Q: The target is dTTP/UTP pyrophosphatase from Clostridia: MRVVLASQSPRRKTLLELIGLRFSCNPADVDESFDNFNGDPAAACLELAASKARAVAAQEPEALIIAADTIVVVDNRILGKPRDKWEAFEMLSLLSGREHRVITGLCVLNTCNGSIQAASEITRVRFRNIQEDEIWAYIASGEPLDKAGSYGAQGLGAVFVDHIDGCFYNVVGLPLHTLYFMLKKQGLQLLGGVEDELPCGRH

The starting design is a nanobody, numbered sequentially along its chain: QLQLVESGGGLVQAGGSLRLSCTASGSTFRMGWFRQGPGKEREFVAYIFRILGLRYYADSVKGRFTISRDNAKNTLYLQMNSLKSEDTAVYYCAASEGPTSQFKVWGKGTRVTVSS

Folding the sequences together gives this model.
């Protein structure tokens, strides 16, 4: 049984490689918009992750599908990827000197038996006060344009982060400790076990 | 084109119960109920996600109304208990075209009248 990452994110690919997981990528084709969304952001992330997993599952027999969705939340506003540099500037200005939440919804779907696991992870991140010229220099690097909240904690954006309360890998895009336990429930144990065969509905 | 058809509205006494249904002509993502009372703006009542079935309610109906869905039948339900006169409204079914996107498709509504 194969492991499939339902994501185009280079950061998520890197994180799975970091823990030595063998996988293929099959990015989901679902509408990820949060236009005028009302309700619990964590529940929305979970549903979107599950929707991505379900969409990929239709194409992937006998596979374990990993899907995720990550958002940045401040002032009850969900910050996705910026559409352009002007939106990136607005997002970074809004985050400057304050705490925000990074929320990832994580889903593991086993296509052999249709089981679906979902869990959300919330990390609190605080930014120092950021000078306006620093924001424009960061945007000029190109780093913020493909990231929720217009920053990456693993790269140049690291210099804005004052404090992190929670899982760092969640801020990068995939809460590895949560994923580890979800995979273990499916019979895949990356520490202290043998990754030789994933369970399918056939034994 | 996706279509939504509500049913189950009617006249009911305060304290009573009523169950609304909404049948979609195809598969949907979020589905929800909104209502518009006499002389009032349309207001949110409840919605339910497609995949995980997580539910969200307006404070005014929490504990009294239960939203549910049957994805195999493309049908949404609203069980309304302990009805009050302020629940009198036209109830509209709504659906989104993406997992977390805005409600974009609307039914024509079903009238609920709660008499005292």
């Amino acid at each position: 049984m194969r492991v499939v990452l339902a994501s185009q994110s280079p950061r998520r690919k890197t994180l799975l490689e970091l823990i030595g997981l063998r996988f293929s990528c099959n990015p989901a084709d679902v509408d990820e918009s949060f236009d005028n969304f009302n309700g619990d952001p964590a529940a929305a992330c979970l549903e979107l992750a599950a929707s991505k997993a379900r969409a990929v599952a239709a194409q992937e027999p006998e596979a374990l599908i990993i899907a995720a969705d990550t958002i940045v939340v401040v002032d009850n506003r969900i910050l996705g990827k910026p559409r352009d540099k002007w939106e990136a500037f607005e997002m970074l200005s809004l985050l400057s000197g304050r705490e925000h939440r990074v929320i990832t919804g994580l889903c593991v779907l086993n296509t052999c038996n249709g089981s679906i696991q979902a869990a959300s992870e919330i990390t609190r991140v605080r930014f120092r006060n950021i000078q306006e010229d620093e924001i424009w220099a960061y945007i000029a690097s190109g780093e913020p344009l493909d990231k929720a909240g217009s920053y990456g904690a693993q790269g140049l954006g690291a210099v804005f982060v004052d404090h992190i309360d929670g899982c760092f890998y969640n801020v990068v895009g995939l809460p590895l400790h949560t994923l580890y336990f979800m995979l273990k429930k499916q019979g895949l144990q990356l520490l202290g076990g043998v990754e030789d065969e994933l369970p399918c509905g056939r034994h | 084109q996706l279509q939504l058809v509500e049913s189950g509205g009617g006249l009911v006494q305060a304290g009573g119960s009523l169950r609304l249904s909404c049948t979609a002509s195809g598969s949907t993502f979020r589905m929800g109920w909104f209502r518009q009372g006499p002389g009032k703006e349309r207001e949110f009542v409840a919605y339910i996600f497609r995949i995980l079935g997580l539910r969200y309610y307006a404070d005014s109906v929490k504990g009294r109304f239960t939203i549910s869905r049957d994805n195999a039948k493309n049908t949404l339900y609203l069980q309304m208990n302990s009805l009050k006169s302020e629940d009198t409204a036209v109830y509209y079914c709504a659906a989104s075209e993406g997992p977390t996107s805005q409600f974009k498709v609307w039914g024509k509504g079903t009238r609920v009248t709660v008499s005292s």

How does it sit on the target?

A: Every structure and outcome here comes from a prediction model, with nothing measured in a laboratory. Binder residues F49, I51, L52 and L54 lie against a target helix that includes A43, L46, E47 and A50, while the backbones of binder R50, I51 and L52 hydrogen-bond to target E47. Binder R30, Y47, Y56 and Q102 meet the preceding target loop, and P99 and T100 touch both loop and helix.

Q: Binder Q102 touches target D35 and hydrogen-bonds to N36. What does the substitution Q102Y do?

A: It is predicted to weaken binding relative to the start, and no reliable pose emerges. The bulky ring may fit this polar loop less well than a flexible amide.

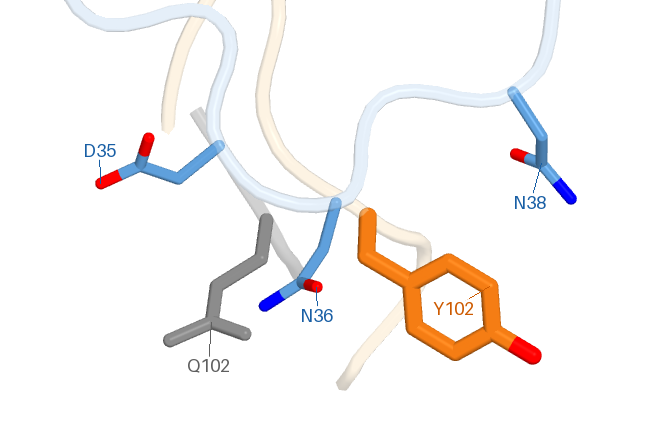
Q102Y is shown with the old side chain in gray, the new one in orange, and target D35, N36 and N38 in blue. In every panel, a dashed line is a polar contact in that particular model; some don't hold up in repeat predictions, and the text doesn't count them.

Q: Binder Y47 rests on target F37 and N38, with a hydrogen bond to the N38 backbone. What about Y47T?

A: The modelled interaction gets much weaker, and the nanobody's placement becomes uncertain. Threonine is probably too short to keep the loop contacts that tyrosine makes in the starting design.

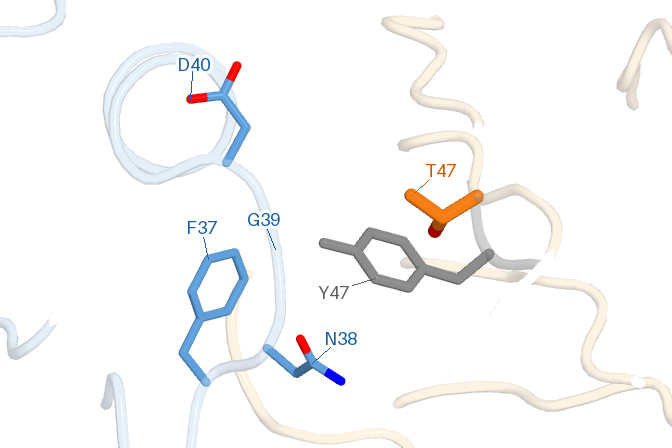
Y47T is shown beside target F37, N38, G39 and D40.

Q: Binder L52 sits against L46 and A50 of the target helix and A118 of a strand. How does L52Y fare?

A: This design is less likely to bind, by the model. There is no dependable pose to inspect, but tyrosine may be too large for this nonpolar patch.

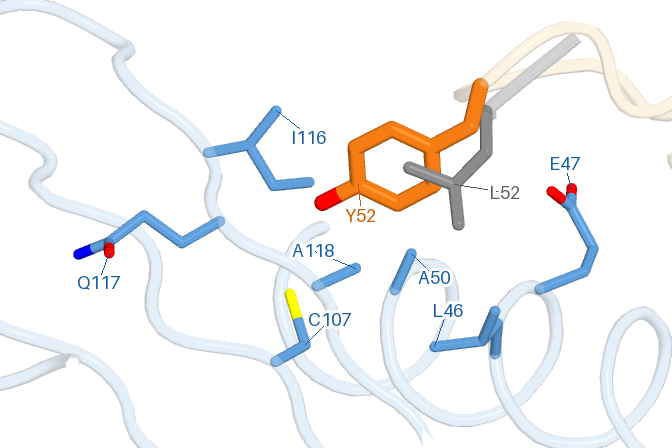
L52Y is laid onto the earlier pose, near target L46, A50, I116 and A118.

Q: Binder T100 hydrogen-bonds to the backbone of target S33 and touches F34 and A44. What happens with T100S?

A: It is predicted to destabilize the complex greatly, leaving the arrangement unresolved. Serine keeps the hydroxyl but lacks the methyl group, which may both fill space and orient the hydrogen bond.

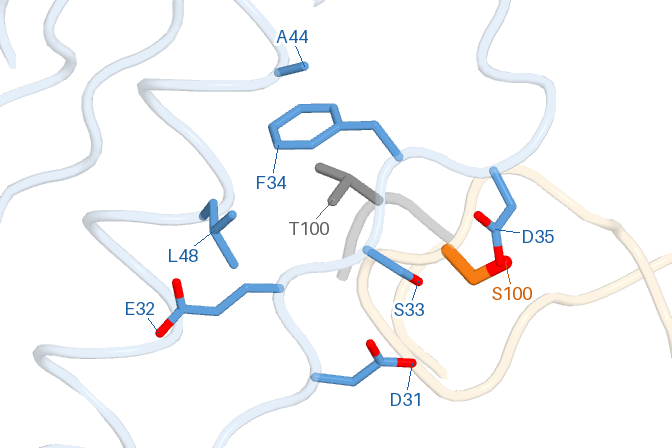
T100S is overlaid on the earlier pose, with target S33, F34 and A44.

Q: Back at binder L52, which contacts target L46, A50 and A118, what does L52D do?

A: Predicted binding diminishes sharply, with no trustworthy placement. Burying a carboxylate among nonpolar groups is probably costly, and target E47 nearby could repel it.

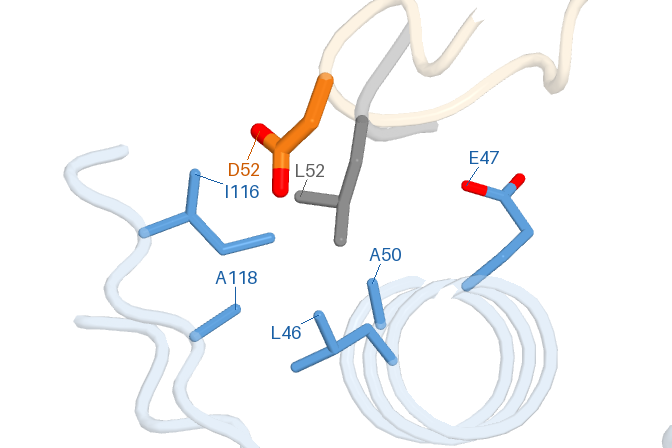
L52D is placed on the earlier pose, beside target L46, E47, A50 and A118.

Q: And L52S, at the same patch between helix and strand?

A: By the model, this design is far less likely to bind, and its contacts cannot be assigned. Small, polar serine presumably leaves the patch poorly covered. The start remains the running best.

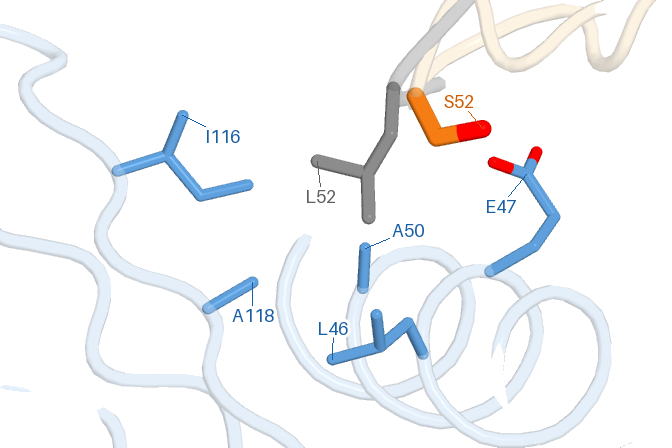
L52S is superimposed on the earlier pose, near target L46, A50 and A118.

Q: Binder L54 touches target A43 and L46. What comes of L54I?

A: It is predicted to strengthen binding, and this design becomes the running best. I54 touches the same two residues, while binder Q102 gains a backbone-to-backbone hydrogen bond with target D35. Branching closer to the backbone might adjust how the nanobody sits, though the local contacts do not explain the gain.

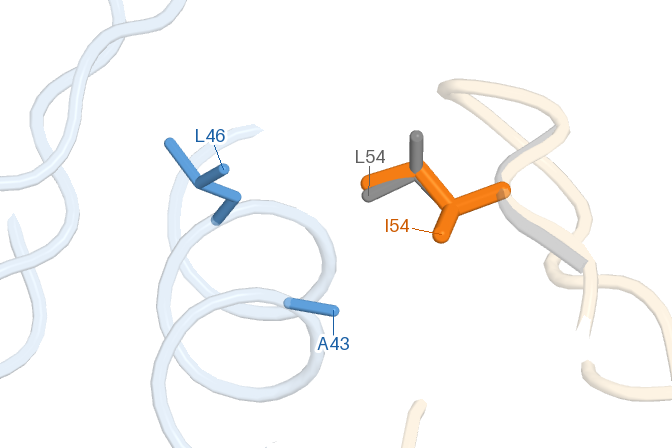
L54I is shown against target A43 and L46.

Q: Binder Y56 now lies on target N38 and G39. What does Y56W do?

A: The modelled interaction gets stronger, so W56 is carried forward with I54. It contacts target G39 and D40. The broader ring probably covers more of the backbone that glycine leaves exposed.

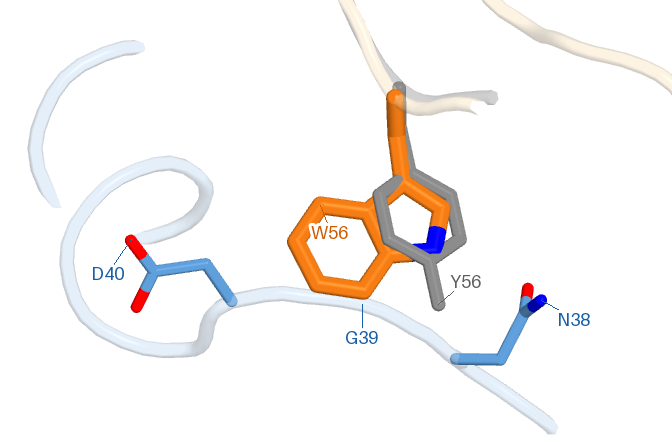
Y56W is shown with target N38, G39 and D40.

Q: Binder P99 meets target D31, L48 and S51. How does P99R compare with the running best?

A: It is predicted to weaken binding greatly, and the model settles on no clear pose. Arginine could in principle pair with target D31, but losing proline's compact, rigid ring seems to matter more.

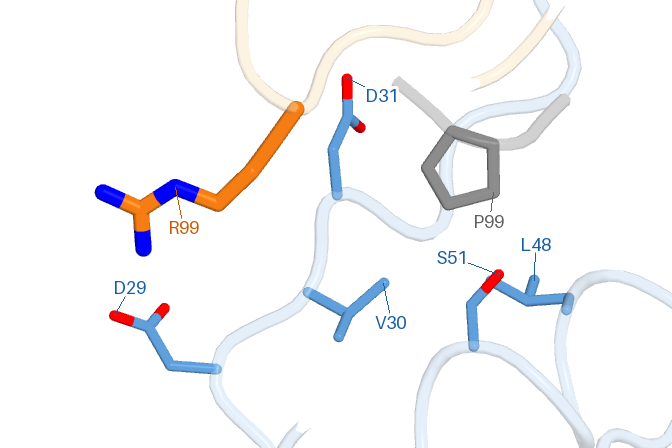
P99R is laid onto the earlier pose, near target D31, L48 and S51.

Q: In the running best, binder Y47 touches only target F37. What about Y47D?

A: Predicted binding is essentially unchanged, and the substitution is not kept. Binder D47 makes no consistent contact with the target. Threonine was costly when Y47 also engaged target N38, so the position may matter less with I54 and W56 present. That is uncertain, since both the replacement and the background differ.

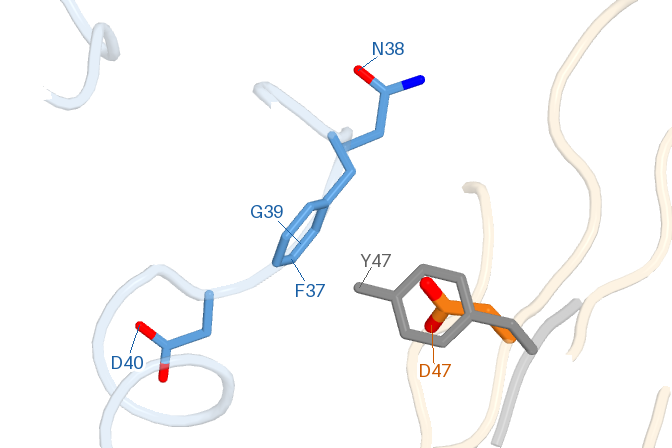
Y47D is shown near target F37, N38, G39 and D40.

Q: Binder T100 still hydrogen-bonds to target S33 and touches F34 and A44. What does T100S do in this background?

A: Once more the modelled interaction becomes much weaker, without a reliable pose. The same loss in two backgrounds supports a role for threonine's methyl group.

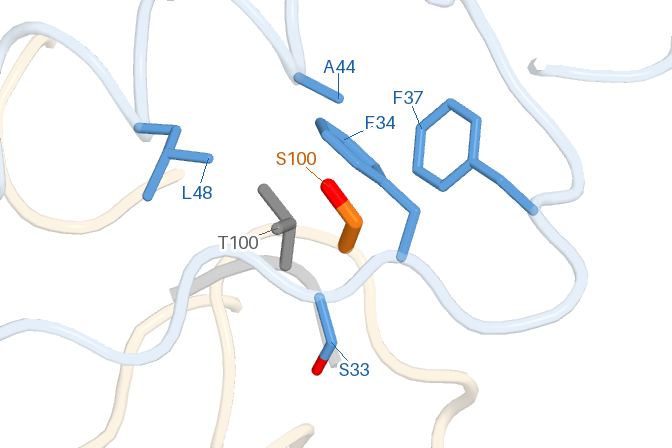
T100S is shown among target S33, F34, F37, A44 and L48.

Q: Binder F49 lies against target F37, A43, A44 and E47. How does F49M fare?

A: The complex is predicted to be strongly destabilized, and its geometry is unclear. Methionine is also hydrophobic, but its flexible chain probably cannot replace a flat ring over the helix's small alanines.

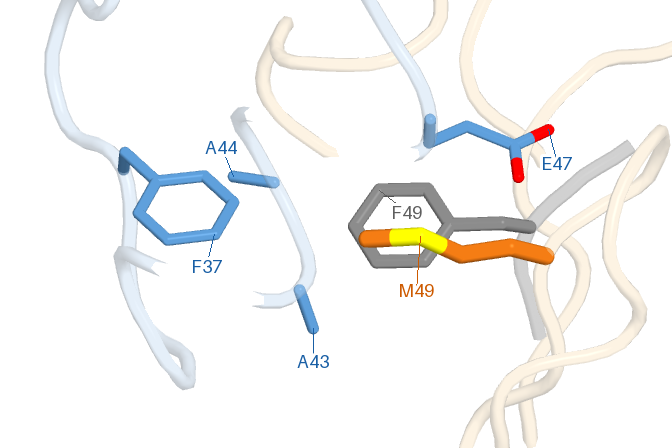
F49M is shown with target F37, A43, A44 and E47.

Q: Binder L52 retains its contacts with target L46, A50 and A118. What happens with L52F?

A: It is predicted to diminish binding substantially. F52 keeps those contacts and the backbone hydrogen bond to target E47, and now also leans against E47. Elsewhere, binder Y47 loses target F37 and binder P99 loses target D31. The ring may shift the nanobody, consistent with tyrosine also being too bulky here.

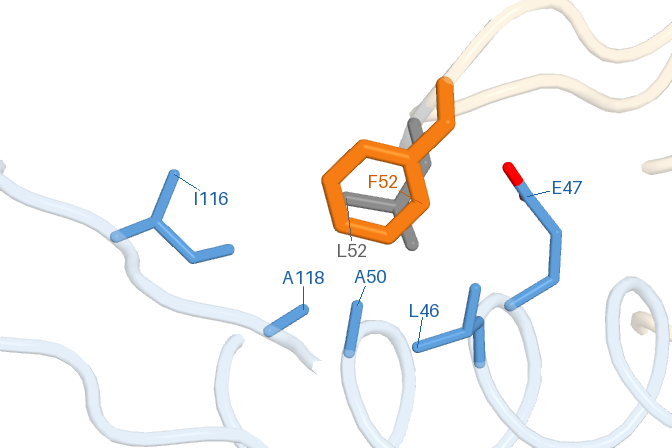
L52F is shown beside target L46, E47, A50, I116 and A118.

Q: What about P99S, where the binder's proline touches target D31, L48 and S51?

A: The model makes this design much less likely to bind and cannot place it with confidence. With both a long and a short replacement faring badly, proline's shape or its restraint on the backbone is probably what counts.

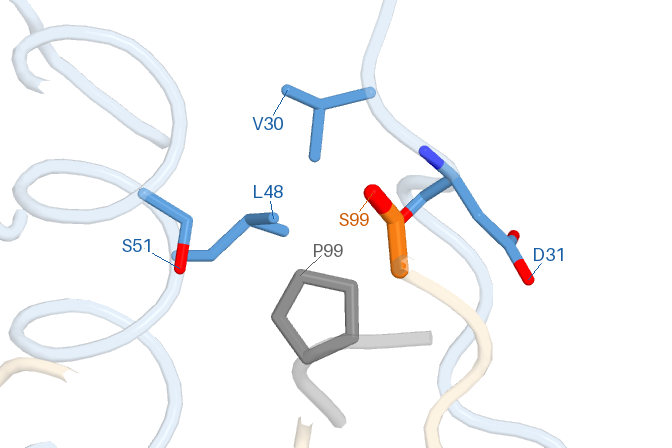
P99S is overlaid on the earlier pose, with target V30, D31, L48 and S51.

Q: Binder Q102 at this point has just its hydrogen bond to target N36. What does Q102N do?

A: It is predicted to boost binding, and N102 joins I54 and W56 in the running best. It rests against target D35, without the bond to N36. The shorter amide may fit the loop more easily, although the contacts give no clear explanation.

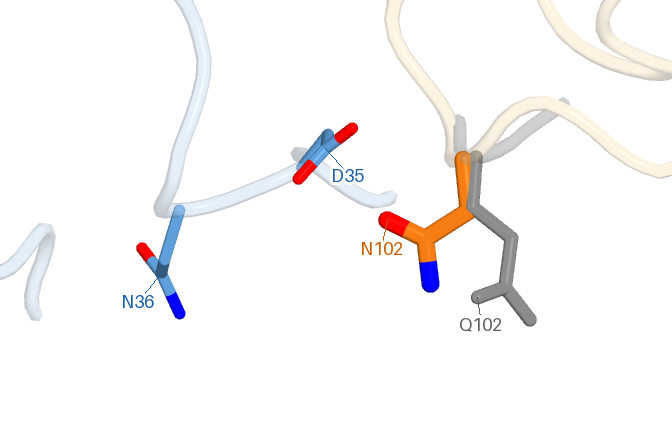
Q102N is shown next to target D35 and N36.

Q: With binder N102 against target D35, what is the effect of N102R?

A: The modelled interaction stays about as strong, so N102 is retained. Arginine also touches target D35 but forms no salt bridge, suggesting that a positive charge adds little here. It also shows that a long, flexible side chain can be accommodated, so shortness alone is unlikely to explain asparagine's gain.

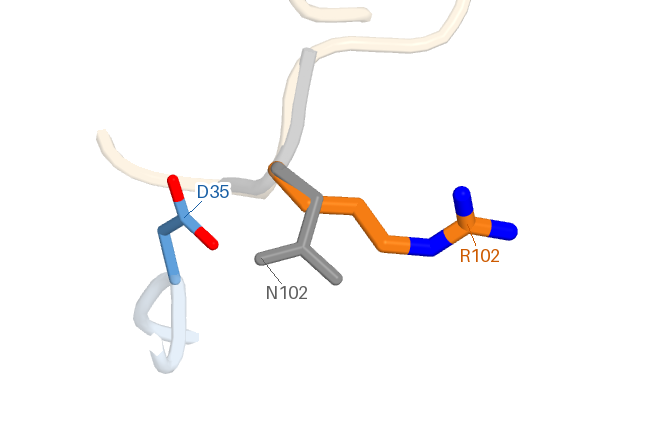
N102R is shown beside target D35.

Q: Which design is best overall?

A: It is the one carrying L54I, Y56W and Q102N: QLQLVESGGGLVQAGGSLRLSCTASGSTFRMGWFRQGPGKEREFVAYIFRILGIRWYADSVKGRFTISRDNAKNTLYLQMNSLKSEDTAVYYCAASEGPTSNFKVWGKGTRVTVSS

It is predicted to bind much more strongly than the start, and its interface is modelled with confidence. The backbone hydrogen bonds to target E47 persist. Target D35 now forms a salt bridge with binder R30 and a backbone-to-backbone hydrogen bond with binder T100.

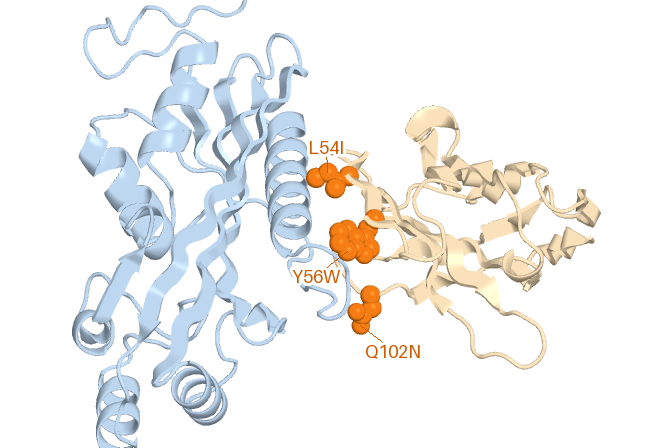
The whole final complex is shown with the target in pale blue, the binder in pale orange, and side chains that differ from the start as orange spheres.

Q: What does this target want from a binder?

A: Along the target helix, the predictions favor closely fitted hydrophobic side chains on the binder: an aromatic ring at F49, leucine at 52, and isoleucine over leucine at 54, with the backbone of positions 50 to 52 holding target E47. Where helix and loop meet, they favor the binder's rigid P99 and both the hydroxyl and methyl of T100. Against the target loop, they favor a broad tryptophan at binder position 56 and asparagine at 102, where arginine does about as well. Binder Y47 appears to matter less once I54 and W56 are present.

The choices to avoid in the binder, by the model, are aromatic, acidic or small polar residues at 52, methionine at 49, arginine or serine at 99, serine at 100 and tyrosine at 102, along with threonine at 47 in the starting background.